# Shaping a minibinder against a Microbacterium DUF2087 protein

The target is a DUF2087 domain-containing protein from an unclassified Microbacterium, possibly just one domain of it. Its site spans helices and loops, mixing arginines with aromatic and small nonpolar side chains.

Target sequence: MSSPRPRGPERFLDSDGRIDRYPAQAAGRLAVLRHVAGRAFSPDTVLRERDVNEQLEPDAPNGDVAVLRRYLVDHGLLRRTASGSEHVRTHE

Starting binder, 94 residues: PNYSKRDIRFLNDLGPEERRLALLINELVYSASEKFRSEIPIEISDEQLSYDLEMLFYDIAEDPNAPHTYEDLYKMPEEKIVNILVENLDKYLQ

Predicted structure:
């Protein structure tokens, strides 16, 4: 019998805490992305895109911060302002 | 299964091999969810059900002691994989 694998978002992170892979199901992706958003941002914090990128860099697979940021927006964990110059972490 | 705009965008970002696997997982989770709901009287949210089924798929596919690879899974009848997933989920939730 193999050792139990972790059931939390850690299953999808590498040993450095960087995202190793994104789950295929939205439920799994939300678990990983909630972990990242909770680590990187306080709720209702308004950040410029550059500041968001700096906070996300330690978590982004292959250094692709833009994709990670977009997934956070697509999954409702960040809200992009109309101008696109600022982001606000949601309570999701 | 119907895909949301968010999920289509996610799939379009994937390379071909990753997309093939994601589509397989999505189909298996859909089918296993329907079978579980029809046969197993345990209350569980849709979110938790899809999460647990995907985790169980990885347990099967990535078990170093399992006799099959990802390529073996691509060749297996969907119904067989679905039955394994539902049986394991039933046991997990007991």
């Amino acid at each position: 019998m193999s050792s139990p694998r972790p059931r939390g978002p850690e299953r999808f992170l590498d040993s450095d805490g960087r995202i190793d892979r994104y789950p295929a199901q939205a439920a799994g992706r939300l678990a990983v992305l909630r972990h990242v958003a909770g680590r990187a941002f306080s709720p209702d914090t308004v950040l410029r895109e550059r500041d968001v990128n700096e906070q996300l860099e330690p978590d982004a697979p292959n250094g692709d911060v833009a994709v990670l940021r977009r997934y956070l927006v697509d999954h409702g964990l960040l809200r992009r302002t109309a101008s696109g110059s600022e982001h606000v972490r949601t309570h999701e | 299964p119907n895909y949301s705009k968010r999920d289509i965008r996610f799939l379009n970002d994937l390379g071909p091999e990753e997309r093939r696997l994601a589509l397989l997982i999505n189909e298996l989770v859909y089918s296993a969810s329907e079978k579980f709901r029809s046969e197993i009287p345990i209350e569980i949210s849709d979110e938790q059900l899809s999460y647990d089924l995907e985790m169980l798929f990885y347990d099967i596919a990535e078990d170093p002691n399992a006799p099959h690879t990802y390529e073996d899974l691509y060749k297996m009848p969907e119904e067989k994989i679905v039955n394994i997933l539902v049986e394991n989920l039933d046991k997990y939730l007991q």

Nothing here is measured in a lab: structures and outcomes alike are computer predictions. Each design is made from, and compared with, the best one so far, called the parent. Replacements always refer to the binder.

## The binder's third and first helices

The first design is N26Q+D59E. Binder Asn26 hydrogen-bonds to target Gln25, and Asp59 forms salt bridges with target Arg7 and Arg11. The modelled interface deteriorates sharply, leaving no reliable binding mode. Each replacement adds only a methylene, so reach may matter at one or both positions.

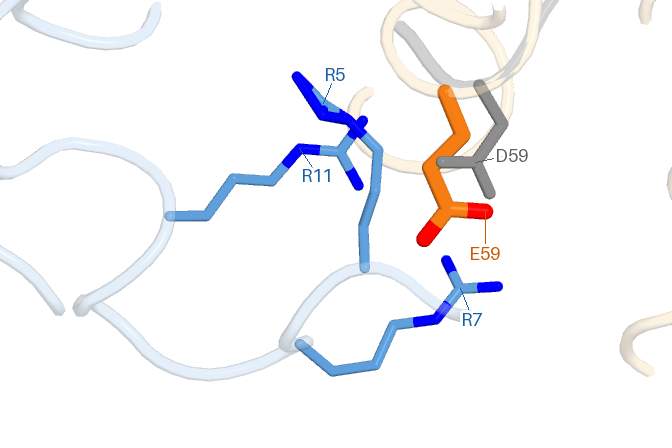
D59E overlaid on the parent's pose near target Arg5, Arg7 and Arg11, with the old side chain gray, the new one orange and target residues blue. In every panel, a dashed line is a polar contact in that particular model; the description keeps to bonds found in a majority of the models.

In R9K+Y58W, the outgoing Arg9 pairs with target Asp74 while lying near the like-charged Arg70, and Tyr58 rests against target Phe12 and Arg21. The predicted effect is neutral, and the parent stays. Lysine keeps the salt bridge and tryptophan the same packing partners, so each seems to do the old job.

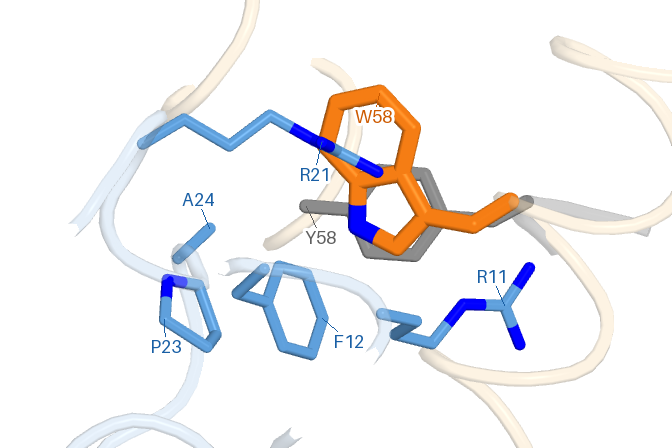
Y58W with target Arg11, Phe12, Arg21, Pro23 and Ala24.

Next comes F10Y+D13E. Binder Phe10 contacts target Tyr22, Arg29 and Tyr71, while Asp13 bridges to target Arg70 and both touches and hydrogen-bonds to Tyr71. The pair is predicted to impair binding and is dropped. Tyr10 adds hydrogen bonds to the backbone of target Tyr22 and Pro23, and Glu13 keeps the polar links but loses the packing. These contacts do not readily explain the decline.

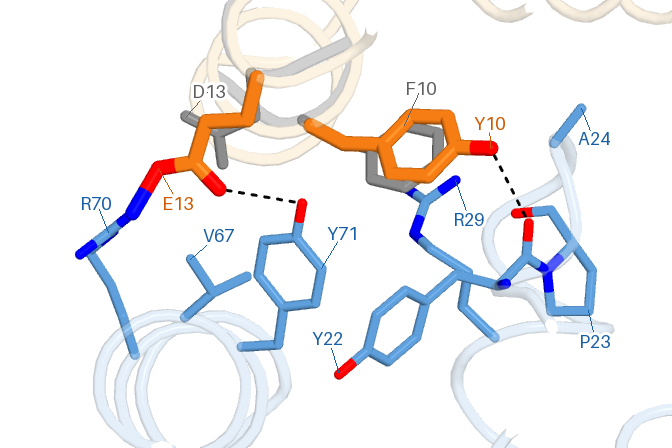
F10Y+D13E with target Tyr22, Pro23, Ala24, Arg29, Arg70 and Tyr71.

D13S+L14F removes that same aspartate, with its links to target Arg70 and Tyr71, along with Leu14, a loop residue without a steady partner. The modelled interface improves, and this becomes the parent. The binder shifts: Ser13 hydrogen-bonds to target Asp64 and touches Pro61, while Phe14 lies against target Ile19, Asp20, Arg21, Tyr22 and Pro61. Binder Tyr3 also reaches target Tyr22 and Ala24, although binder Arg9 loses its salt bridge. Plausibly the new ring covers unused surface, while serine suits an acidic neighbour that would repel aspartate.

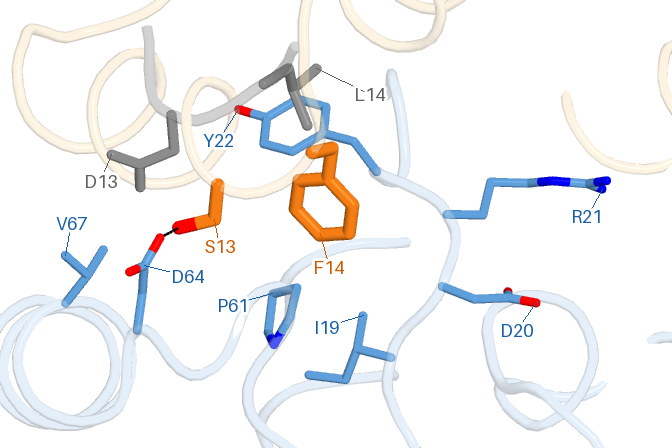
D13S+L14F, with the old binder overlaid on the new pose, near target Ile19, Arg21, Tyr22, Pro61 and Asp64.

## Around the target's arginines and Tyr22

In D7E+M55D, binder Asp7 starts out bridged to target Arg29 and hydrogen-bonded to Tyr22 and Tyr71, and Met55 lies against target Arg7, Arg11 and Phe12. The predicted effect is strongly negative, with no credible complex. Despite the nearby arginines, aspartate may be a poor substitute for a long nonpolar chain beside a phenyl ring, though Glu7 could share the blame.

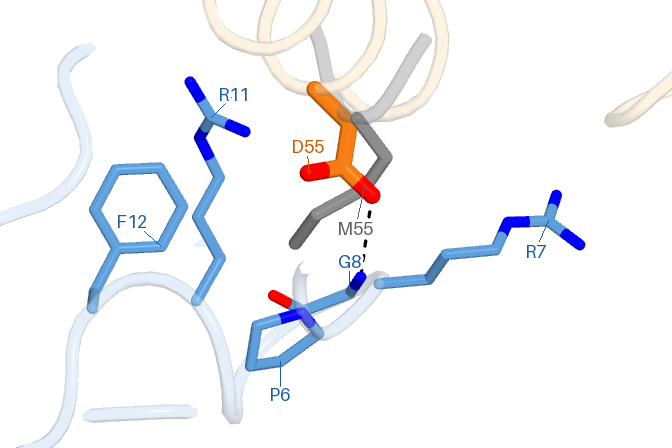
M55D with target Arg7, Arg11 and Phe12.

L11I+D59T alters binder Leu11, which touches target Tyr22, and Asp59, the partner of target Arg7 and Arg11. Again the modelled interface deteriorates badly, and the binder cannot be placed with confidence. Threonine cannot form those salt bridges, and both new residues are β-branched, which helices tend to disfavor.

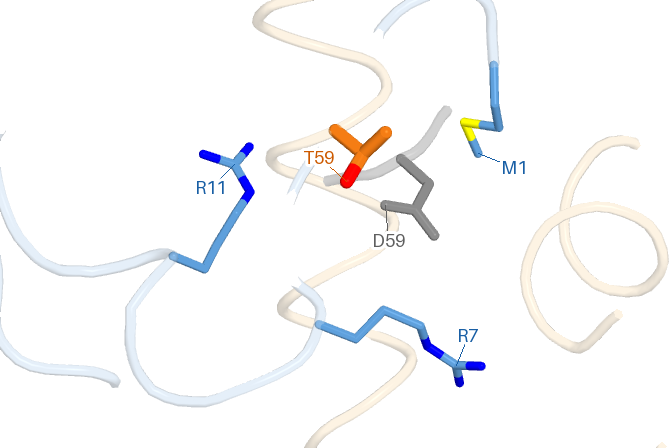
D59T with target Met1, Arg7 and Arg11.

## The binder's N-terminal loop and first helix

Y3L+E18D follows. Binder Tyr3 packs against target Tyr22, Ala24 and Arg29 and hydrogen-bonds to the Ala24 backbone; Glu18 touches target Arg21 and bonds to the Tyr22 backbone. This is predicted to impair binding severely. Neither new residue holds a steady contact, the binder moves, and its Asp7 loses its hydrogen bonds. The shorter side chains probably cannot hold the parent's arrangement.

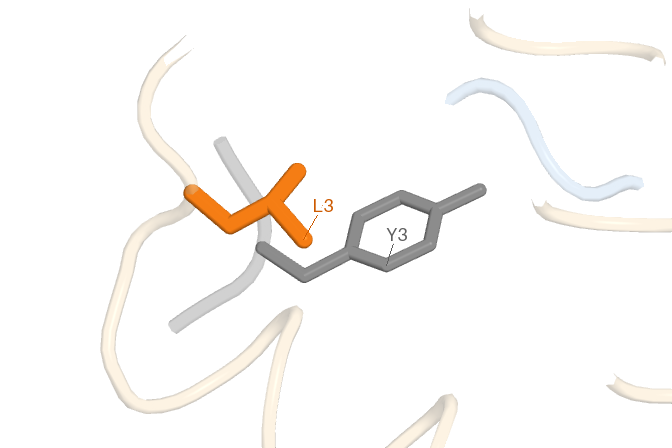
Y3L, with the old binder overlaid on the new pose and no target residue near enough to draw.

For R9E+S13G, the parent has Arg9 against target Val67 and Ser13 against target Pro61 and Asp64. The predicted effect is heavily negative. Glu9 lands near the like-charged target Asp74, Gly13 only grazes target Tyr71, and binder Tyr3 loses its hold on target Tyr22 and Ala24. Repulsion, the missing hydroxyl and a more flexible helix could all contribute.

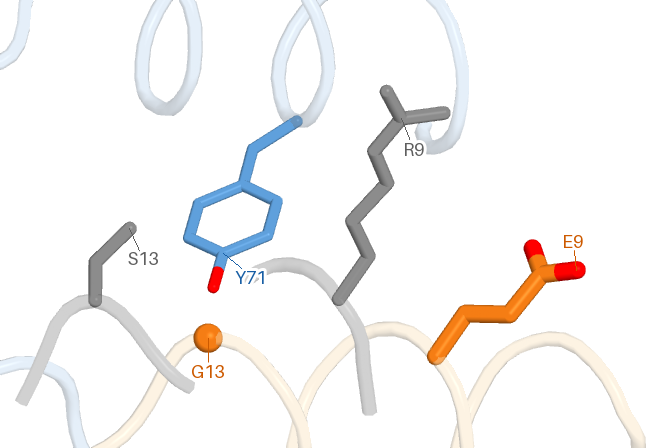
R9E+S13G, with the old binder overlaid on the new pose, near target Tyr71.

Y3Q+L56Q replaces the ring resting on target Tyr22, Ala24 and Arg29, and a leucine that just brushes target Arg7. The modelled interface deteriorates greatly. Gln56 is as marginal as the leucine, while Gln3 merely skims target Ala26. The lost ring is the likelier cause, since glutamine can hydrogen-bond but offers little packing surface.

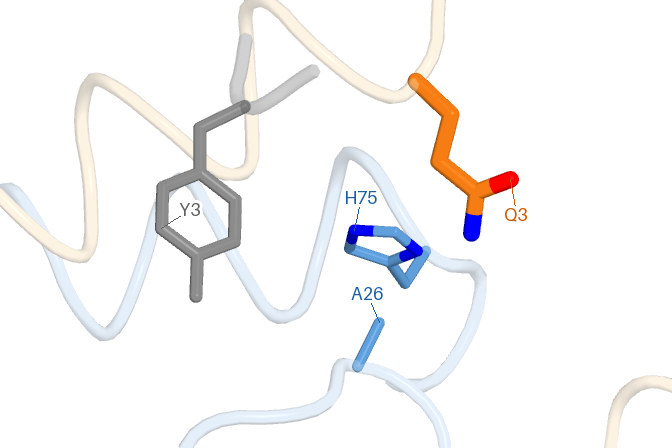
Y3Q, with the old binder overlaid on the new pose, near target Ala26 and His75.

## The hydrophobic patch and the Ala24 backbone

In the parent, binder Phe10 nestles among target Ile19, Tyr22, Pro61, Val67, Leu68 and Tyr71, with binder Leu11 also on that Tyr22. F10D+L11V is predicted to impair binding drastically, and no dependable pose emerges. Burying a carboxylate in so nonpolar a patch should be costly, and valine may weaken the packing further.

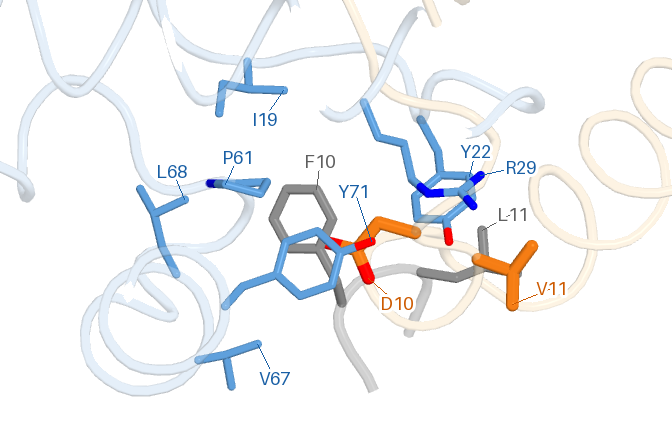
F10D+L11V overlaid on the parent's pose near target Ile19, Tyr22, Pro61, Val67, Leu68 and Tyr71.

F10E+E54D changes the same ring and also Glu54, which lies along target Phe12, Pro23, Ala24 and Gln25, hydrogen-bonding to the backbone of the last two. The predicted effect is again very negative, without a trustworthy complex. Glutamate presumably suits the patch no better than aspartate, and Asp54 may fall short of the backbone.

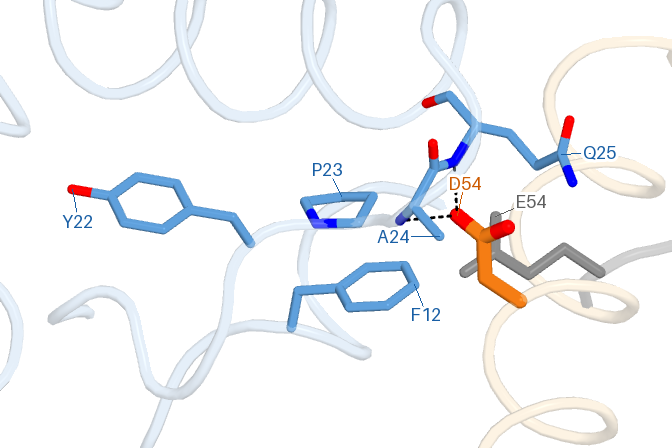
E54D with target Phe12, Tyr22, Pro23, Ala24 and Gln25.

## The flanks of the interface

Y3W+L56D revisits Tyr3, on target Tyr22, Ala24 and Arg29, and Leu56, at the fringe of target Arg7. The modelled interface improves, and both replacements pass into the new parent. Trp3 keeps the Tyr22 and Ala24 packing and the backbone hydrogen bond, while Asp56 forms a salt bridge with target Arg7. Binder Tyr70 gains a hydrogen bond to target Arg21, though binder Glu18 lets go. The broader ring, the added charge pair or both may be responsible.

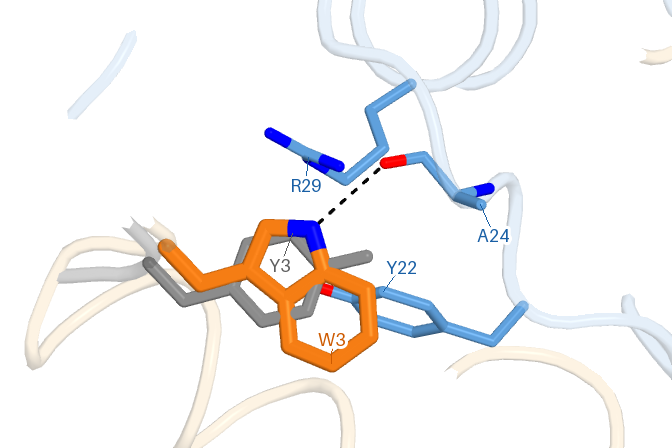
Y3W with target Tyr22, Ala24 and Arg29.

In S50H+Y92W, binder Ser50 initially touches target Gln25, and Tyr92 touches target Arg7. The modelled interface is essentially unchanged, so the parent is kept. His50 still meets Gln25, and Trp92 extends to target Arg5 as well. These positions seem to accept extra bulk without profiting from it.

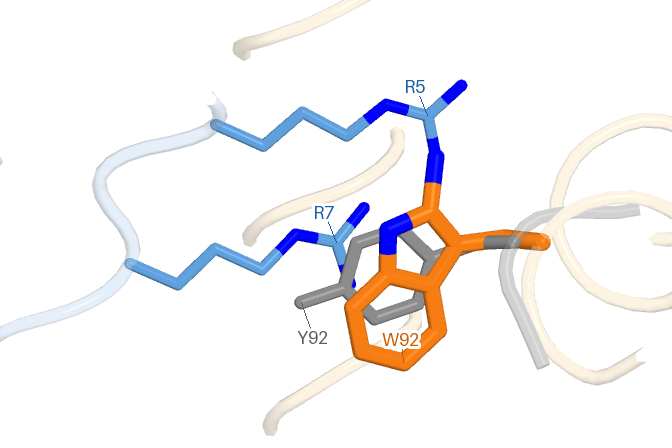
Y92W with target Arg5 and Arg7.

I25W+Y58R takes away Ile25, which sits against target Ala24, and Tyr58, against target Phe12 and Arg21. The predicted effect is severely negative, and no convincing pose remains. Arginine would bring positive charge to an already basic surface, and tryptophan may be too large for the space beside Ala24.

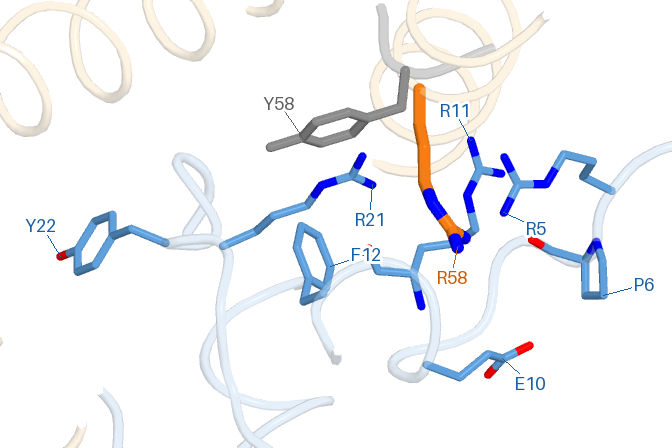
Y58R overlaid on the parent's pose near target Arg5, Arg11, Phe12 and Arg21.

## Contacts with target Tyr22, Ala24 and Gln25

W3L+D7E replaces the tryptophan on target Tyr22 and Ala24, and the aspartate linked to target Tyr22, Arg29 and Tyr71. It is predicted to impair binding. Glu7 retains all three partners, whereas Leu3 again finds no steady contact, which points tentatively to the missing ring.

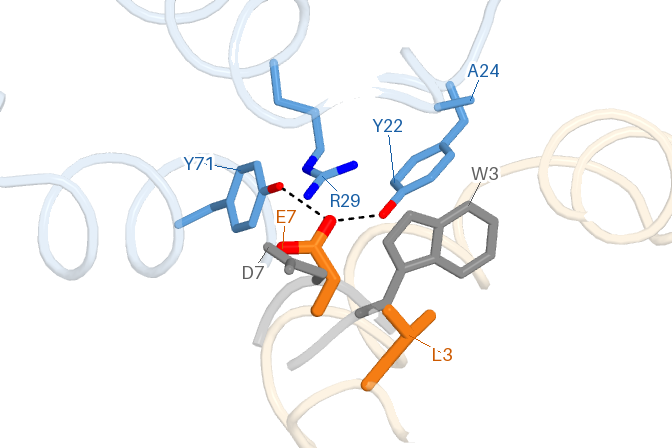
W3L+D7E with target Tyr22, Ala24, Arg29 and Tyr71.

With N26E+Y58S, the residues at stake are Asn26, hydrogen-bonded to target Gln25, and Tyr58, on target Phe12 and Arg21. The modelled interface deteriorates markedly. Glu26 touches Gln25 without the hydrogen bond, Ser58 hardly reaches target Arg11, and the binder shifts, dislodging its Trp3. Since tryptophan is tolerated at position 58, aromatic bulk may be what counts there.

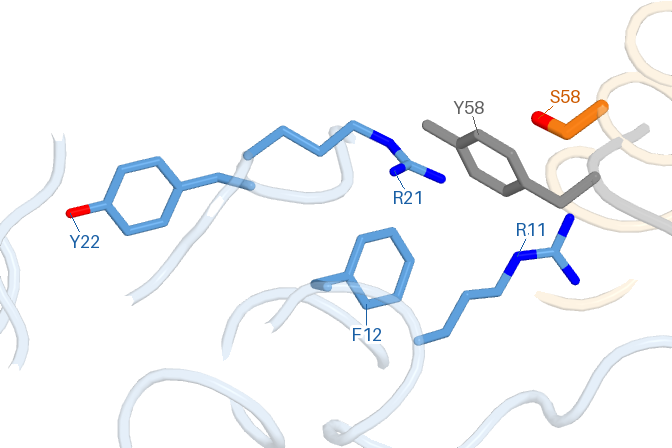
Y58S with target Arg11, Phe12, Arg21 and Tyr22.

F10Y+I25V modifies Phe10, now among target Ile19, Tyr22, Pro61, Leu68 and Tyr71, and Ile25, on target Ala24. The predicted effect is large and negative. Val25 keeps its contact, but the pose changes, leaving Tyr10 against target Arg29 and Tyr71 and binder Trp3 away from its partners. The patch may have no good place for a hydroxyl, although valine's share is unknown.

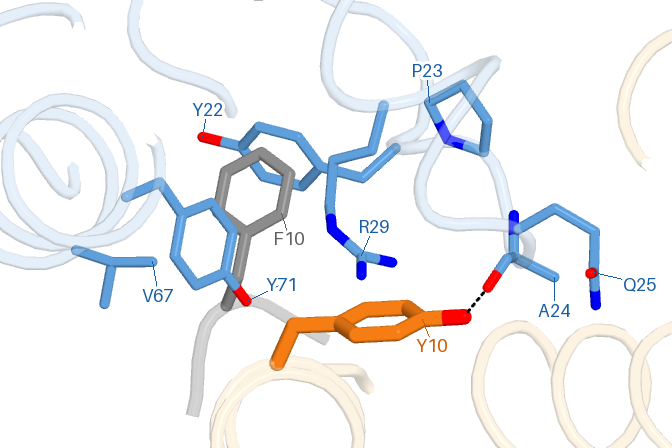
F10Y with target Tyr22, Ala24, Arg29, Val67 and Tyr71.

S13H+F14L exchanges Ser13, which hydrogen-bonds to target Asn62 and Asp64, and Phe14, spread over target Ile19 through Tyr22 and Pro61. The modelled interface deteriorates, and the parent stands. The binder slides, His13 meets target Tyr71, Leu14 has no steady partner, and Trp3 loses its grip. This suggests that serine and phenylalanine help set the pose, without separating their roles.

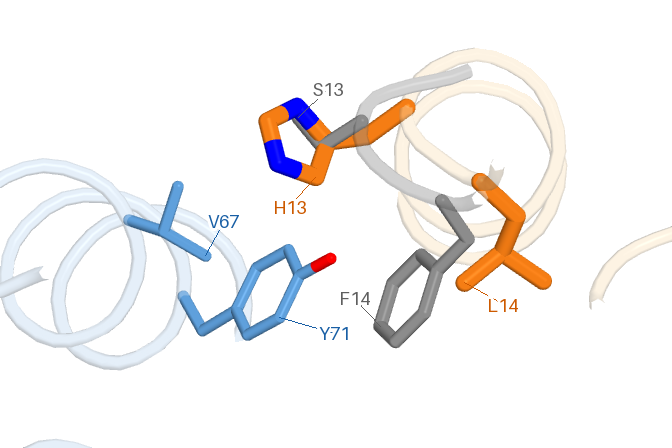
S13H+F14L, with the old binder overlaid on the new pose, near target Val67 and Tyr71.

## What this target wants

The best design carries Y3W+D13S+L14F+L56D. Its predicted interface is confident and far better than the starting one.

Final binder: PNWSKRDIRFLNSFGPEERRLALLINELVYSASEKFRSEIPIEISDEQLSYDLEMDFYDIAEDPNAPHTYEDLYKMPEEKIVNILVENLDKYLQ

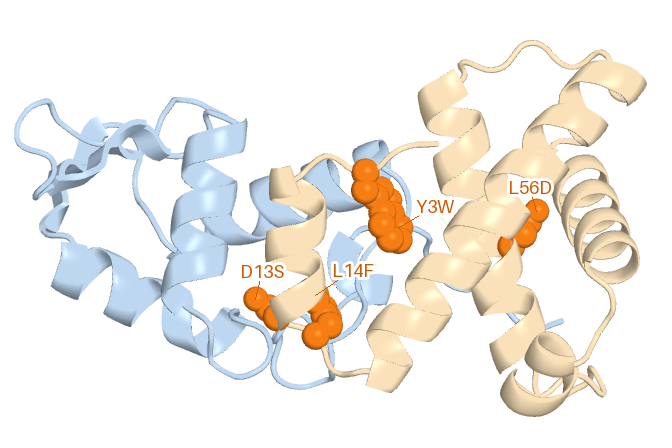
The final complex, with the target pale blue, the binder pale orange and side chains that differ from the start as orange spheres.

Because replacements come in pairs, single-position preferences are inferences. The predictions favor aromatic rings around target Tyr22: tryptophan or tyrosine at binder position 3, able to hydrogen-bond to the target's Ala24 backbone, and phenylalanine at 10 and 14. Serine at 13 suits target Asp64, while Asp7 ties the first helix to target Arg29 and Tyr71.

On the third helix, they favor acids facing the target's arginines: binder Asp56 and Asp59, alongside the untested Asp52 and Glu62. Between these, binder Met55 and an aromatic at 58 cover target Phe12. Binder Glu54 and Asn26 supply hydrogen bonds to the target's Ala24 and Gln25 stretch, where matching reach appears important.

The things to avoid, by these predictions, are charge or a hydroxyl at binder position 10, loss of the ring at 3, 14 or 58, an acid in place of Met55, and lengthening or neutralizing Asp59.